Designing a minibinder against a helix-hairpin-helix protein from Thiomicrorhabdus

A tryptophan, the first of an adjacent pair, was the landmark of this site on a helix-hairpin-helix domain-containing protein from Thiomicrorhabdus. Around it lay a glycine-rich hairpin, several lysines and a patch of aliphatic side chains. All structures and binding outcomes described here came from computation, and none was measured.

Target sequence: MNKSYDTLQSVPGIGPKISQKLHRLGIHHPQDLCGQDPQNLYDSYQKLVGHPVDRCLLYVFRCAVYYCETAEPEAERLKWWFWKDQRETESNPN

Starting binder, 63 residues: MDDDDDDDDDDDDFLEELLAQLIKALIEIIKNGGNGEEAIEIIILIIEMIDKIFLRKRRKAKR

Computed backbone of the complex, before any changes:
Amino acid sequence: MNKSYDTLQSVPGIGPKISQKLHRLGIHHPQDLCGQDPQNLYDSYQKLVGHPVDRCLLYVFRCAVYYCETAEPEAERLKWWFWKDQRETESNPN
Amino acid sequence: MDDDDDDDDDDDDFLEELLAQLIKALIEIIKNGGNGEEAIEIIILIIEMIDKIFLRKRRKAKR
């Protein structure tokens, strides 16, 4: 524990607002993301606030968990938009 | 709690952070003479993000 003030922001894609959301979920340090399921984090946050939240938050969580679980992460995968569901055009983009 | 407080409605308050990250990524591609396809993809994402943010700001500005 060497960066005591909000070390979550050292994780790619996590700024002050997303860091605060993770703190509300009991995630306080990058290592707390190891073993987490990004979908469960996203679902838990929506349940906590009682409203749907923009899906980009899920993409950031996917990126963050990958980063924290990977010893030598690939630079391309540290871009949170790499983790979109964008394999092909969906018929309903809403 | 009713002082036009947006704390309950700020669940998407992180969108501005993501927009800034996209813009930074685009600038880095341009500076390094990088992949035009990647630049176009990021521009599309930036436009989508601006739309999301604009809708939230319209809601706040109405009050």

The binder began as an acidic tail followed by two helices. Helix 1 ran from Phe14, set among the target's Ile18, Lys21, Val53, Asp54, Cys56 and Leu57, past the hairpin to the target's Trp80 and Trp81. Helix 2 lay alongside, also meeting the tryptophans. Each round made a few mutations in the running best, initially the starting binder, and was judged against it.

Round 1. E17K/L18M was predicted to diminish binding sharply. In helix 1, the binder's Glu17 had hydrogen-bonded to the backbone of the target's Gly15 and Lys17, and lysine made no lasting contact there. Backbone NH groups at the start of a helix welcome a carboxylate, whereas lysine cannot accept their hydrogen bonds. Met18 kept the target's Trp80 but traded Val60 for Ile18. The lost hydrogen bonds seemed the likelier cause, though the mutations were not separated.

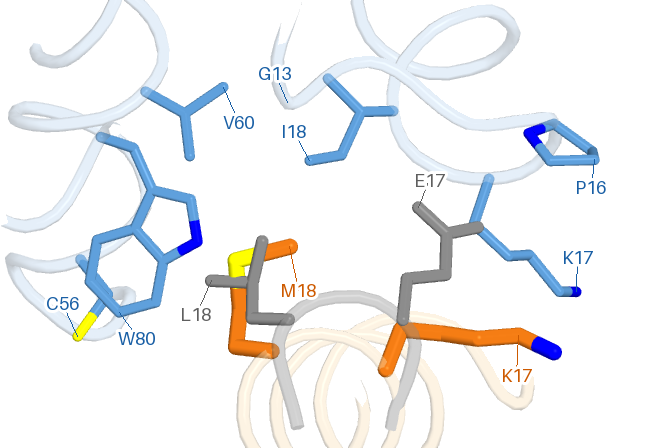
L18M and E17K near the target's Gly13, Lys17, Ile18, Val60 and Trp80, with old side chains in gray, new ones in orange and target residues in blue. Only one of the repeated predictions is pictured each time, with dashes for its possible hydrogen bonds; the description keeps to bonds found in a majority of the models.

Round 2. D10E/F54R was predicted to boost binding, and became the running best. In the tail, Asp10 had grazed the target's Lys21, while Glu10 brushed Val49 and His51 instead. Binder position 54, in helix 2, had no steady contact as either residue, and the binder's Asp11 lost its contacts. The interface thus offered no clear explanation.

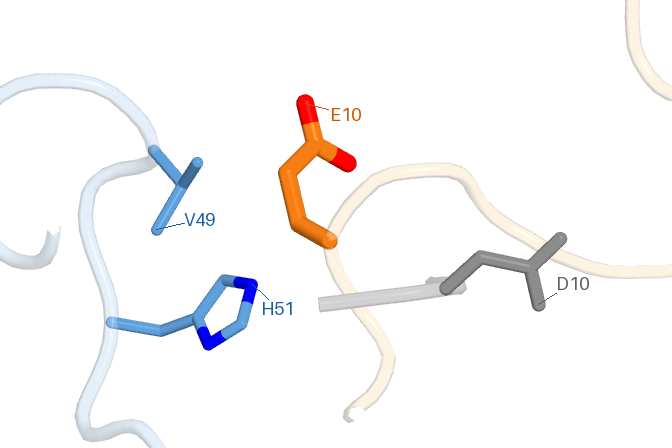
D10E beside the target's Val49 and His51.

Round 3. With D2N/E17T/R56L, predicted binding diminished. Binder positions 2 and 56 stayed clear of the target. Glu17, which in the running best bonded to the backbone of the target's Gly15, Lys17 and Ile18, gave way to a threonine that only skimmed Lys17. Threonine was probably too short to reach these groups.

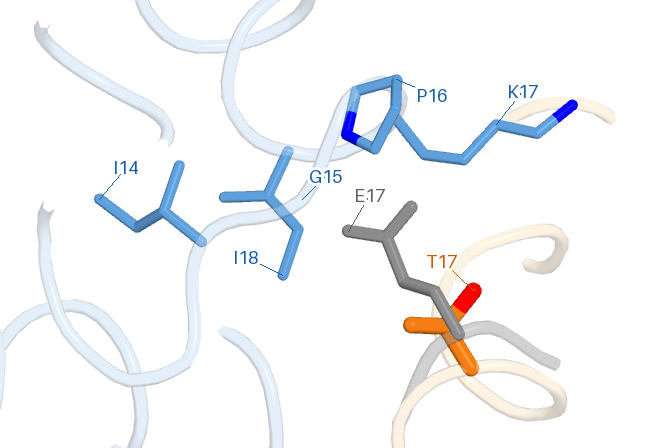
E17T at the target's stretch from Ile14 to Ile18.

Round 4. D4L/A20G/A25E left predicted binding essentially unchanged, and the running best stayed. Binder positions 4 and 20 made no steady contact, and Glu25 in helix 1 rested against the target's Trp81 as alanine had. That edge of the interface apparently had room for a larger, charged residue.

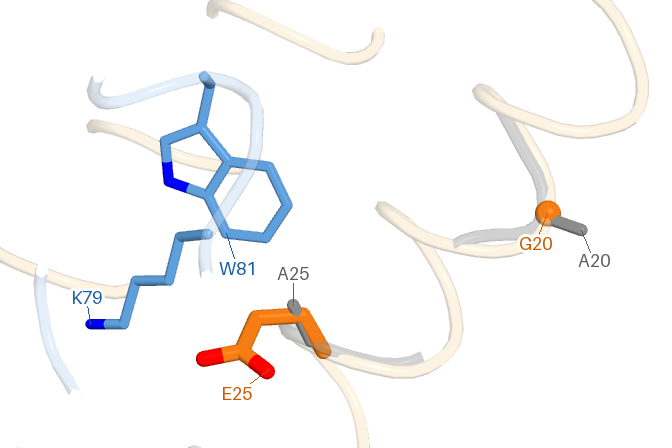
A25E and A20G, shown with the target's Lys79 and Trp81.

Round 5. D7Y/L15N was predicted to diminish binding. Tail position 7 remained out of contact. In helix 1, Leu15 had lain against the target's Asp54, and asparagine hydrogen-bonded to it instead. The binder's Asp11 also gained polar contacts with the target's Lys21, Arg24 and Tyr45, while Asp12 stopped packing against Asp54. Exposed hydrogen bonds compete with water and may have been worth little, and asparagine is a poorer helix former than leucine.

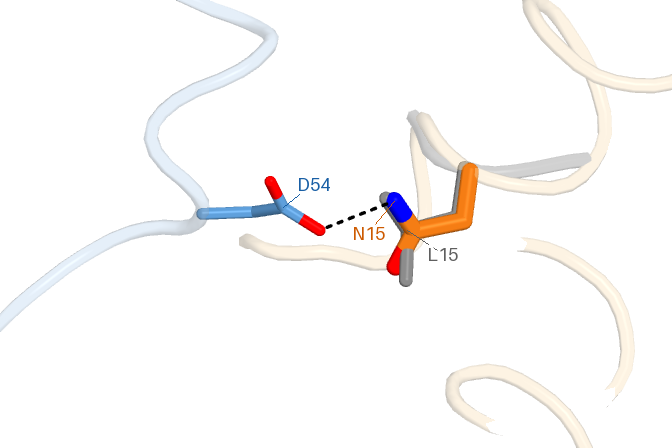
L15N next to the target's Asp54.

Round 6. E17M/L45E/K52R brought a steep fall in predicted binding. The binder's Met17 lay along the target's Gly15, Pro16 and Lys17 but made none of glutamate's hydrogen bonds. In helix 2, Glu45 kept leucine's contacts with the target's Trp81 and Lys84 and added a salt bridge to the latter, while Arg52 preserved the bridge to Asp54. The missing backbone bonds were again the main suspect, although a charge against Trp81 could also have been costly.

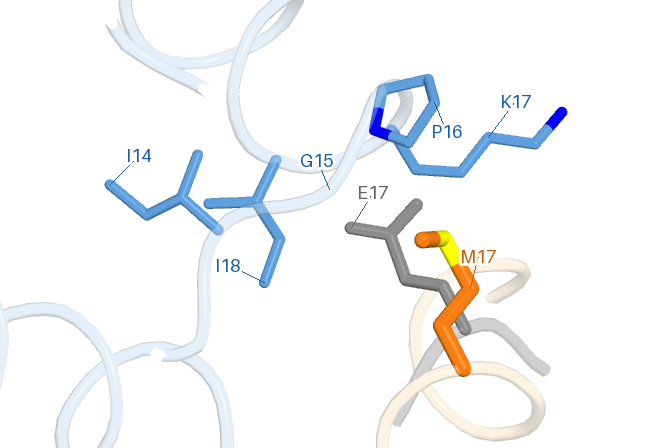
E17M against the target's Gly15, Pro16, Lys17 and their neighbors.

Round 7. Binding was predicted to diminish with D13V/E38D. At the end of the tail, Asp13 had formed salt bridges with the target's Lys17 and Lys21, and valine merely touched Lys17. In helix 2, the shorter Asp38 lost the bridge to the target's Lys79, though it also escaped the like charge of Glu76. The binder's Asp12 let go of the target's Asp54 too. Losing charge pairs at both ends of the site plausibly explained the decline.

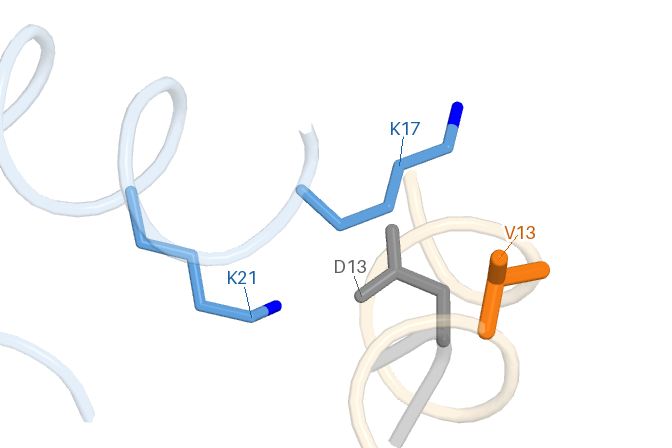
D13V facing the target's Lys17 and Lys21.

Round 8. F14N/L22H/E38S was predicted to diminish binding greatly, and the binder could no longer be placed with confidence. Phe14 had filled the largely hydrophobic pocket around the target's Ile18 and Leu57, Leu22 had covered both tryptophans, and Glu38 had paired with Lys79. No new contacts could be trusted, but making two nonpolar anchors polar at once was a likely cause.

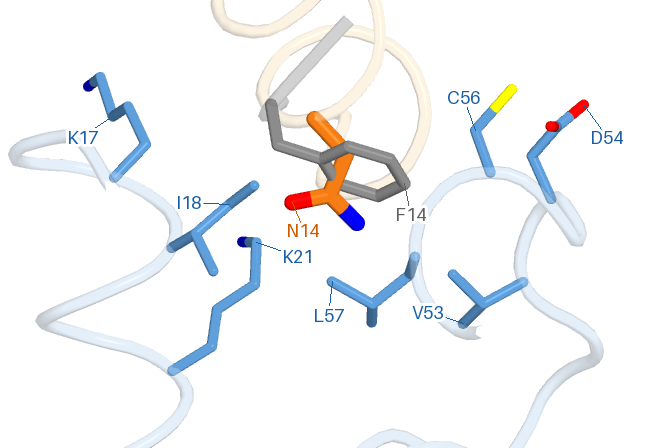
F14N with the target's Ile18, Lys21, Val53, Asp54, Cys56 and Leu57.

Round 9. I42T/E48L made no appreciable difference to predicted binding and was not kept. These helix 2 residues had only grazed the target, Ile42 at Trp81 and Glu48 at Lys84, and neither replacement held a steady contact. Such marginal contacts seemed dispensable.

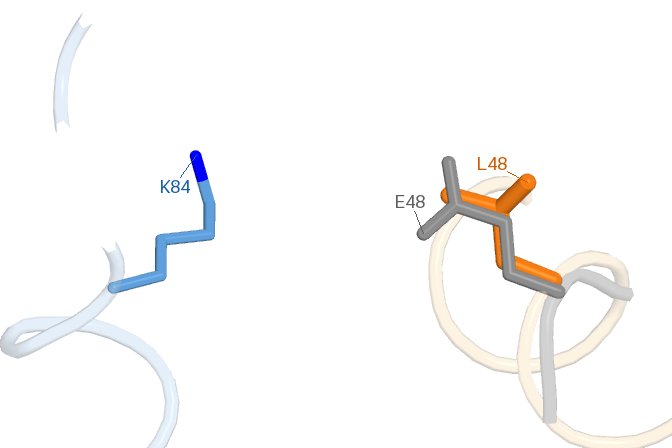
E48L near the target's Lys84.

Round 10. D13E/F14W/L18K was predicted to diminish binding severely. The binder's Glu13 kept the salt bridge to the target's Lys17 but lost that to Lys21. Trp14 stayed in the pocket, exchanging the target's Val53 for Lys17. The binder's Lys18 still touched Trp80, but left Val60 and hydrogen-bonded to the backbone of the target's Gly13. The whole binder shifted, and its Asp12 lost Asp54. A bulkier ring and a charge at a nonpolar position could each have displaced the helix.

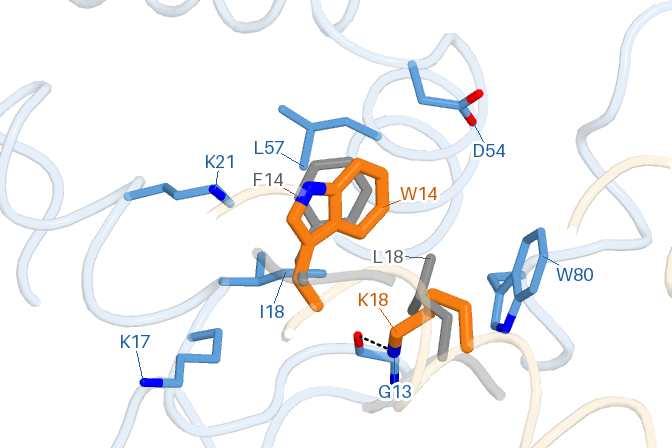
F14W and L18K among the target's Gly13, Lys17, Ile18, Lys21, Asp54, Leu57 and Trp80.

Round 11. For L18I/L22F, the prediction was greatly diminished binding. Both helix 1 residues kept their target partners, Val60 and Trp80 for Ile18 and the two tryptophans for Phe22. In the tail, Asp12 lost the target's Asp54, while Asp11 gained hydrogen bonds to Lys21 and Tyr45. These changes hardly accounted for so large a drop. Perhaps a beta-branched residue or a rigid ring fitted the same surface less well than leucine.

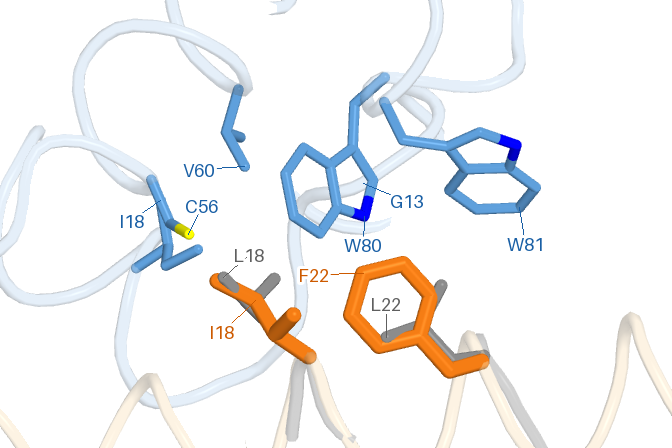
L18I and L22F by the target's Val60, Trp80 and Trp81.

Round 12. Q21K/K52Y was also predicted to diminish binding heavily. In helix 1, Gln21 had hydrogen-bonded to both the target's Gly13 backbone and Trp80, whereas lysine only leaned on Gly13. An amide can donate and accept hydrogen bonds, but lysine can only donate. In helix 2, Tyr52 gave up lysine's salt bridge to the target's Asp54 and its contact with Cys56, and the binder's Asp12 lost Asp54 as well. Either mutation could have been responsible.

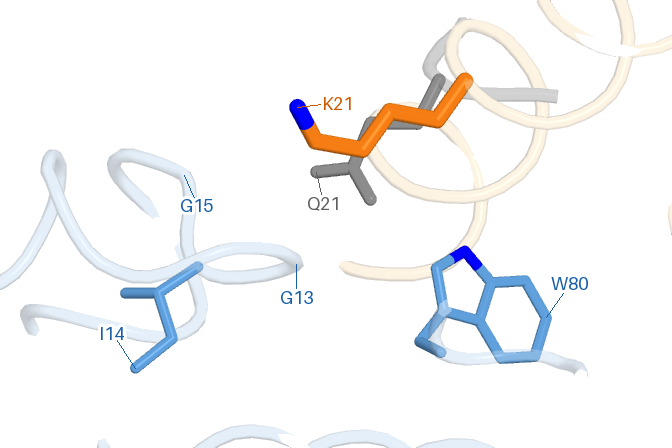
Q21K with the target's Gly13, Ile14, Gly15 and Trp80.

Round 13. Predicted binding diminished markedly with F14I/E17Q/L22F. The binder's Ile14 reached only the target's Lys21 and Leu57, leaving much of the pocket untouched. Gln17 retained hydrogen bonds to the backbone of the target's Lys17 and Ile18, but lost the Gly15 bond along with the charge. Phe22 again met both tryptophans, and Asp12 again left the target's Asp54. The underfilled pocket was a plausible cause, though L22F had now figured in two large losses.

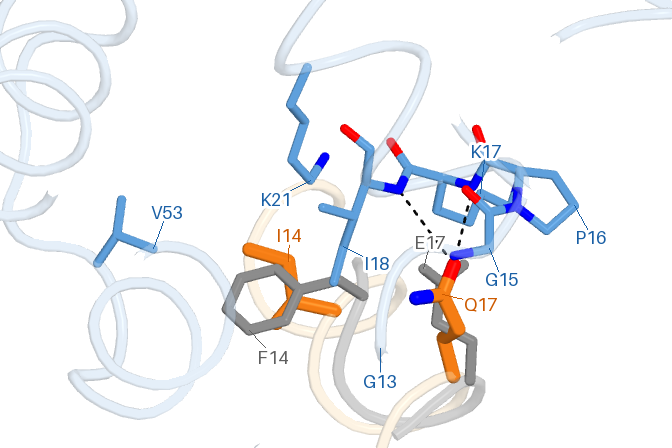
E17Q and F14I near the target's Gly15, Lys17, Ile18, Lys21 and Val53.

Round 14. D12Y/E16R/K60A was predicted to diminish binding. Despite their like charges, the binder's Asp12 had sat against the target's Asp54 and hydrogen-bonded to its backbone, and tyrosine held no contact. Binder positions 16 and 60 stayed off the interface, but Glu17 lost its bond to the target's Ile18. Asp12 may have helped seat the start of helix 1.

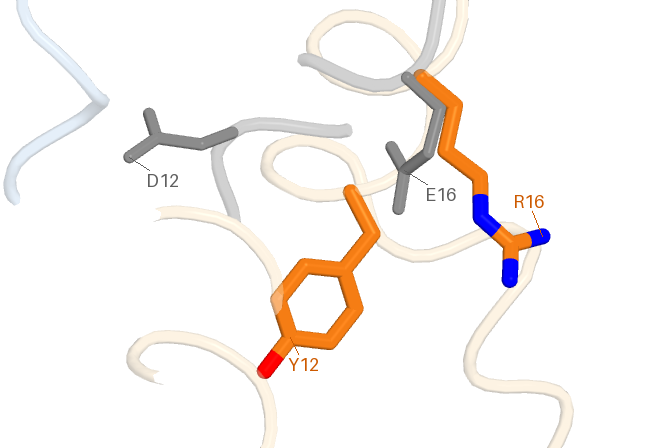
D12Y and E16R, with the old binder laid onto the new pose and no target residue near enough to draw.

Round 15. D3Y/D5Y/E41R was predicted to boost binding, and took over as the running best. Neither the two tail positions nor position 41 in helix 2 had steady target contacts before or after, so contacts did not explain the gain. The binder became considerably less negative, which might have mattered indirectly.

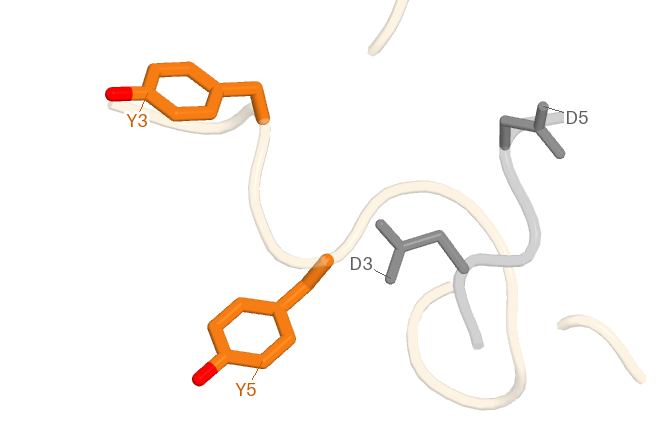
D3Y and D5Y, with the old binder overlaid on the new pose and no target residue within drawing range.

Round 16. E10V/Q21V diminished predicted binding. In the running best, the tail's Glu10 made a backbone hydrogen bond to the target's His51, and valine lost it. The binder's Val21 packed against Trp80 and Trp81 but gave up glutamine's bonds to Gly13 and Trp80. The binder's Asp13 also lost its bridge to the target's Lys17, and Glu17 its bond to Ile18. Added nonpolar contact apparently could not replace this polar network.

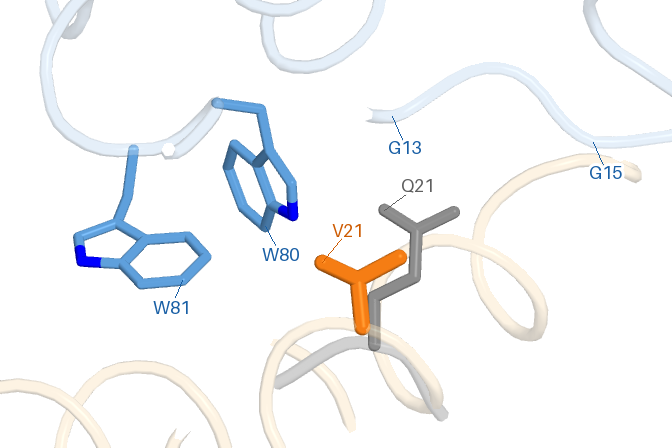
Q21V among the target's Gly13, Gly15, Trp80 and Trp81.

Round 17. D7Y/A20G/M49I was predicted to diminish binding. Binder positions 7 and 20 stayed out of contact, and Ile49 in helix 2 met the target's Trp80 as methionine had. Elsewhere, the binder's Asp12 and Phe14 stopped packing against the target's Asp54, and Glu17 lost its Ile18 bond. A20G had been part of a neutral round, so suspicion leaned toward the branched isoleucine or D7Y, neither tested alone.

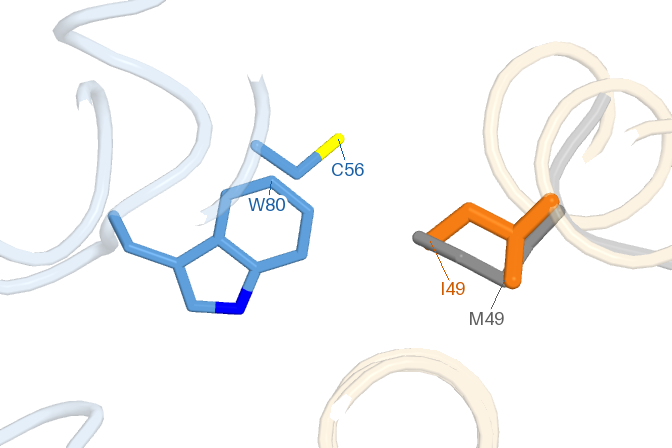
M49I beside the target's Cys56 and Trp80.

The best design overall was that of round 15, carrying D3Y/D5Y/D10E/E41R/F54R. It was predicted to bind better than the start, with a confidently modelled interface.

Final sequence: MDYDYDDDDEDDDFLEELLAQLIKALIEIIKNGGNGEEAIRIIILIIEMIDKIRLRKRRKAKR

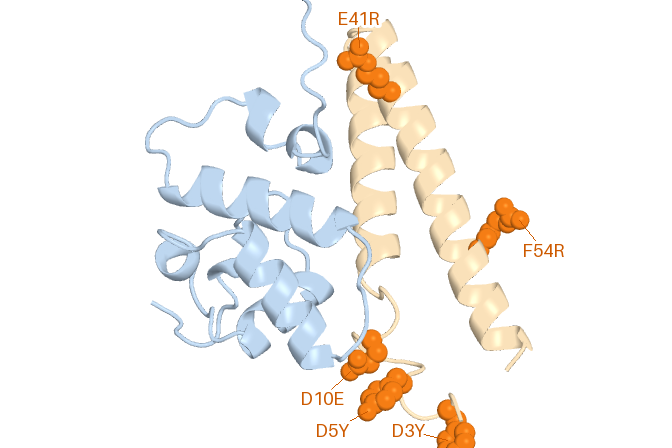
The final complex, with the target in pale blue, the binder in pale orange and side chains that differ from the start as orange spheres.

Because mutations always came in groups, preferences at single positions remained inferences. For the core, the predictions favored keeping the binder's Phe14 in the pocket by the target's Ile18 and Leu57, Leu18 against Val60 and Trp80, and Leu22, Leu45 and Met49 around the tryptophans. Around that core they favored well-placed polar groups: Glu17 at the hairpin backbone, Gln21 between the target's Gly13 and Trp80, Asp13 facing Lys17 and Lys21, and Asp12 and Lys52 at Asp54, with Glu38 possibly helping at Lys79. They argued against polar or reshaped side chains in the core, even conservative ones, and against giving up backbone hydrogen bonds for nonpolar contact. Binder positions 25, 42 and 48 appeared tolerant, and both predicted gains came from changes in the tail and at noncontacting helix 2 positions, with the core left intact.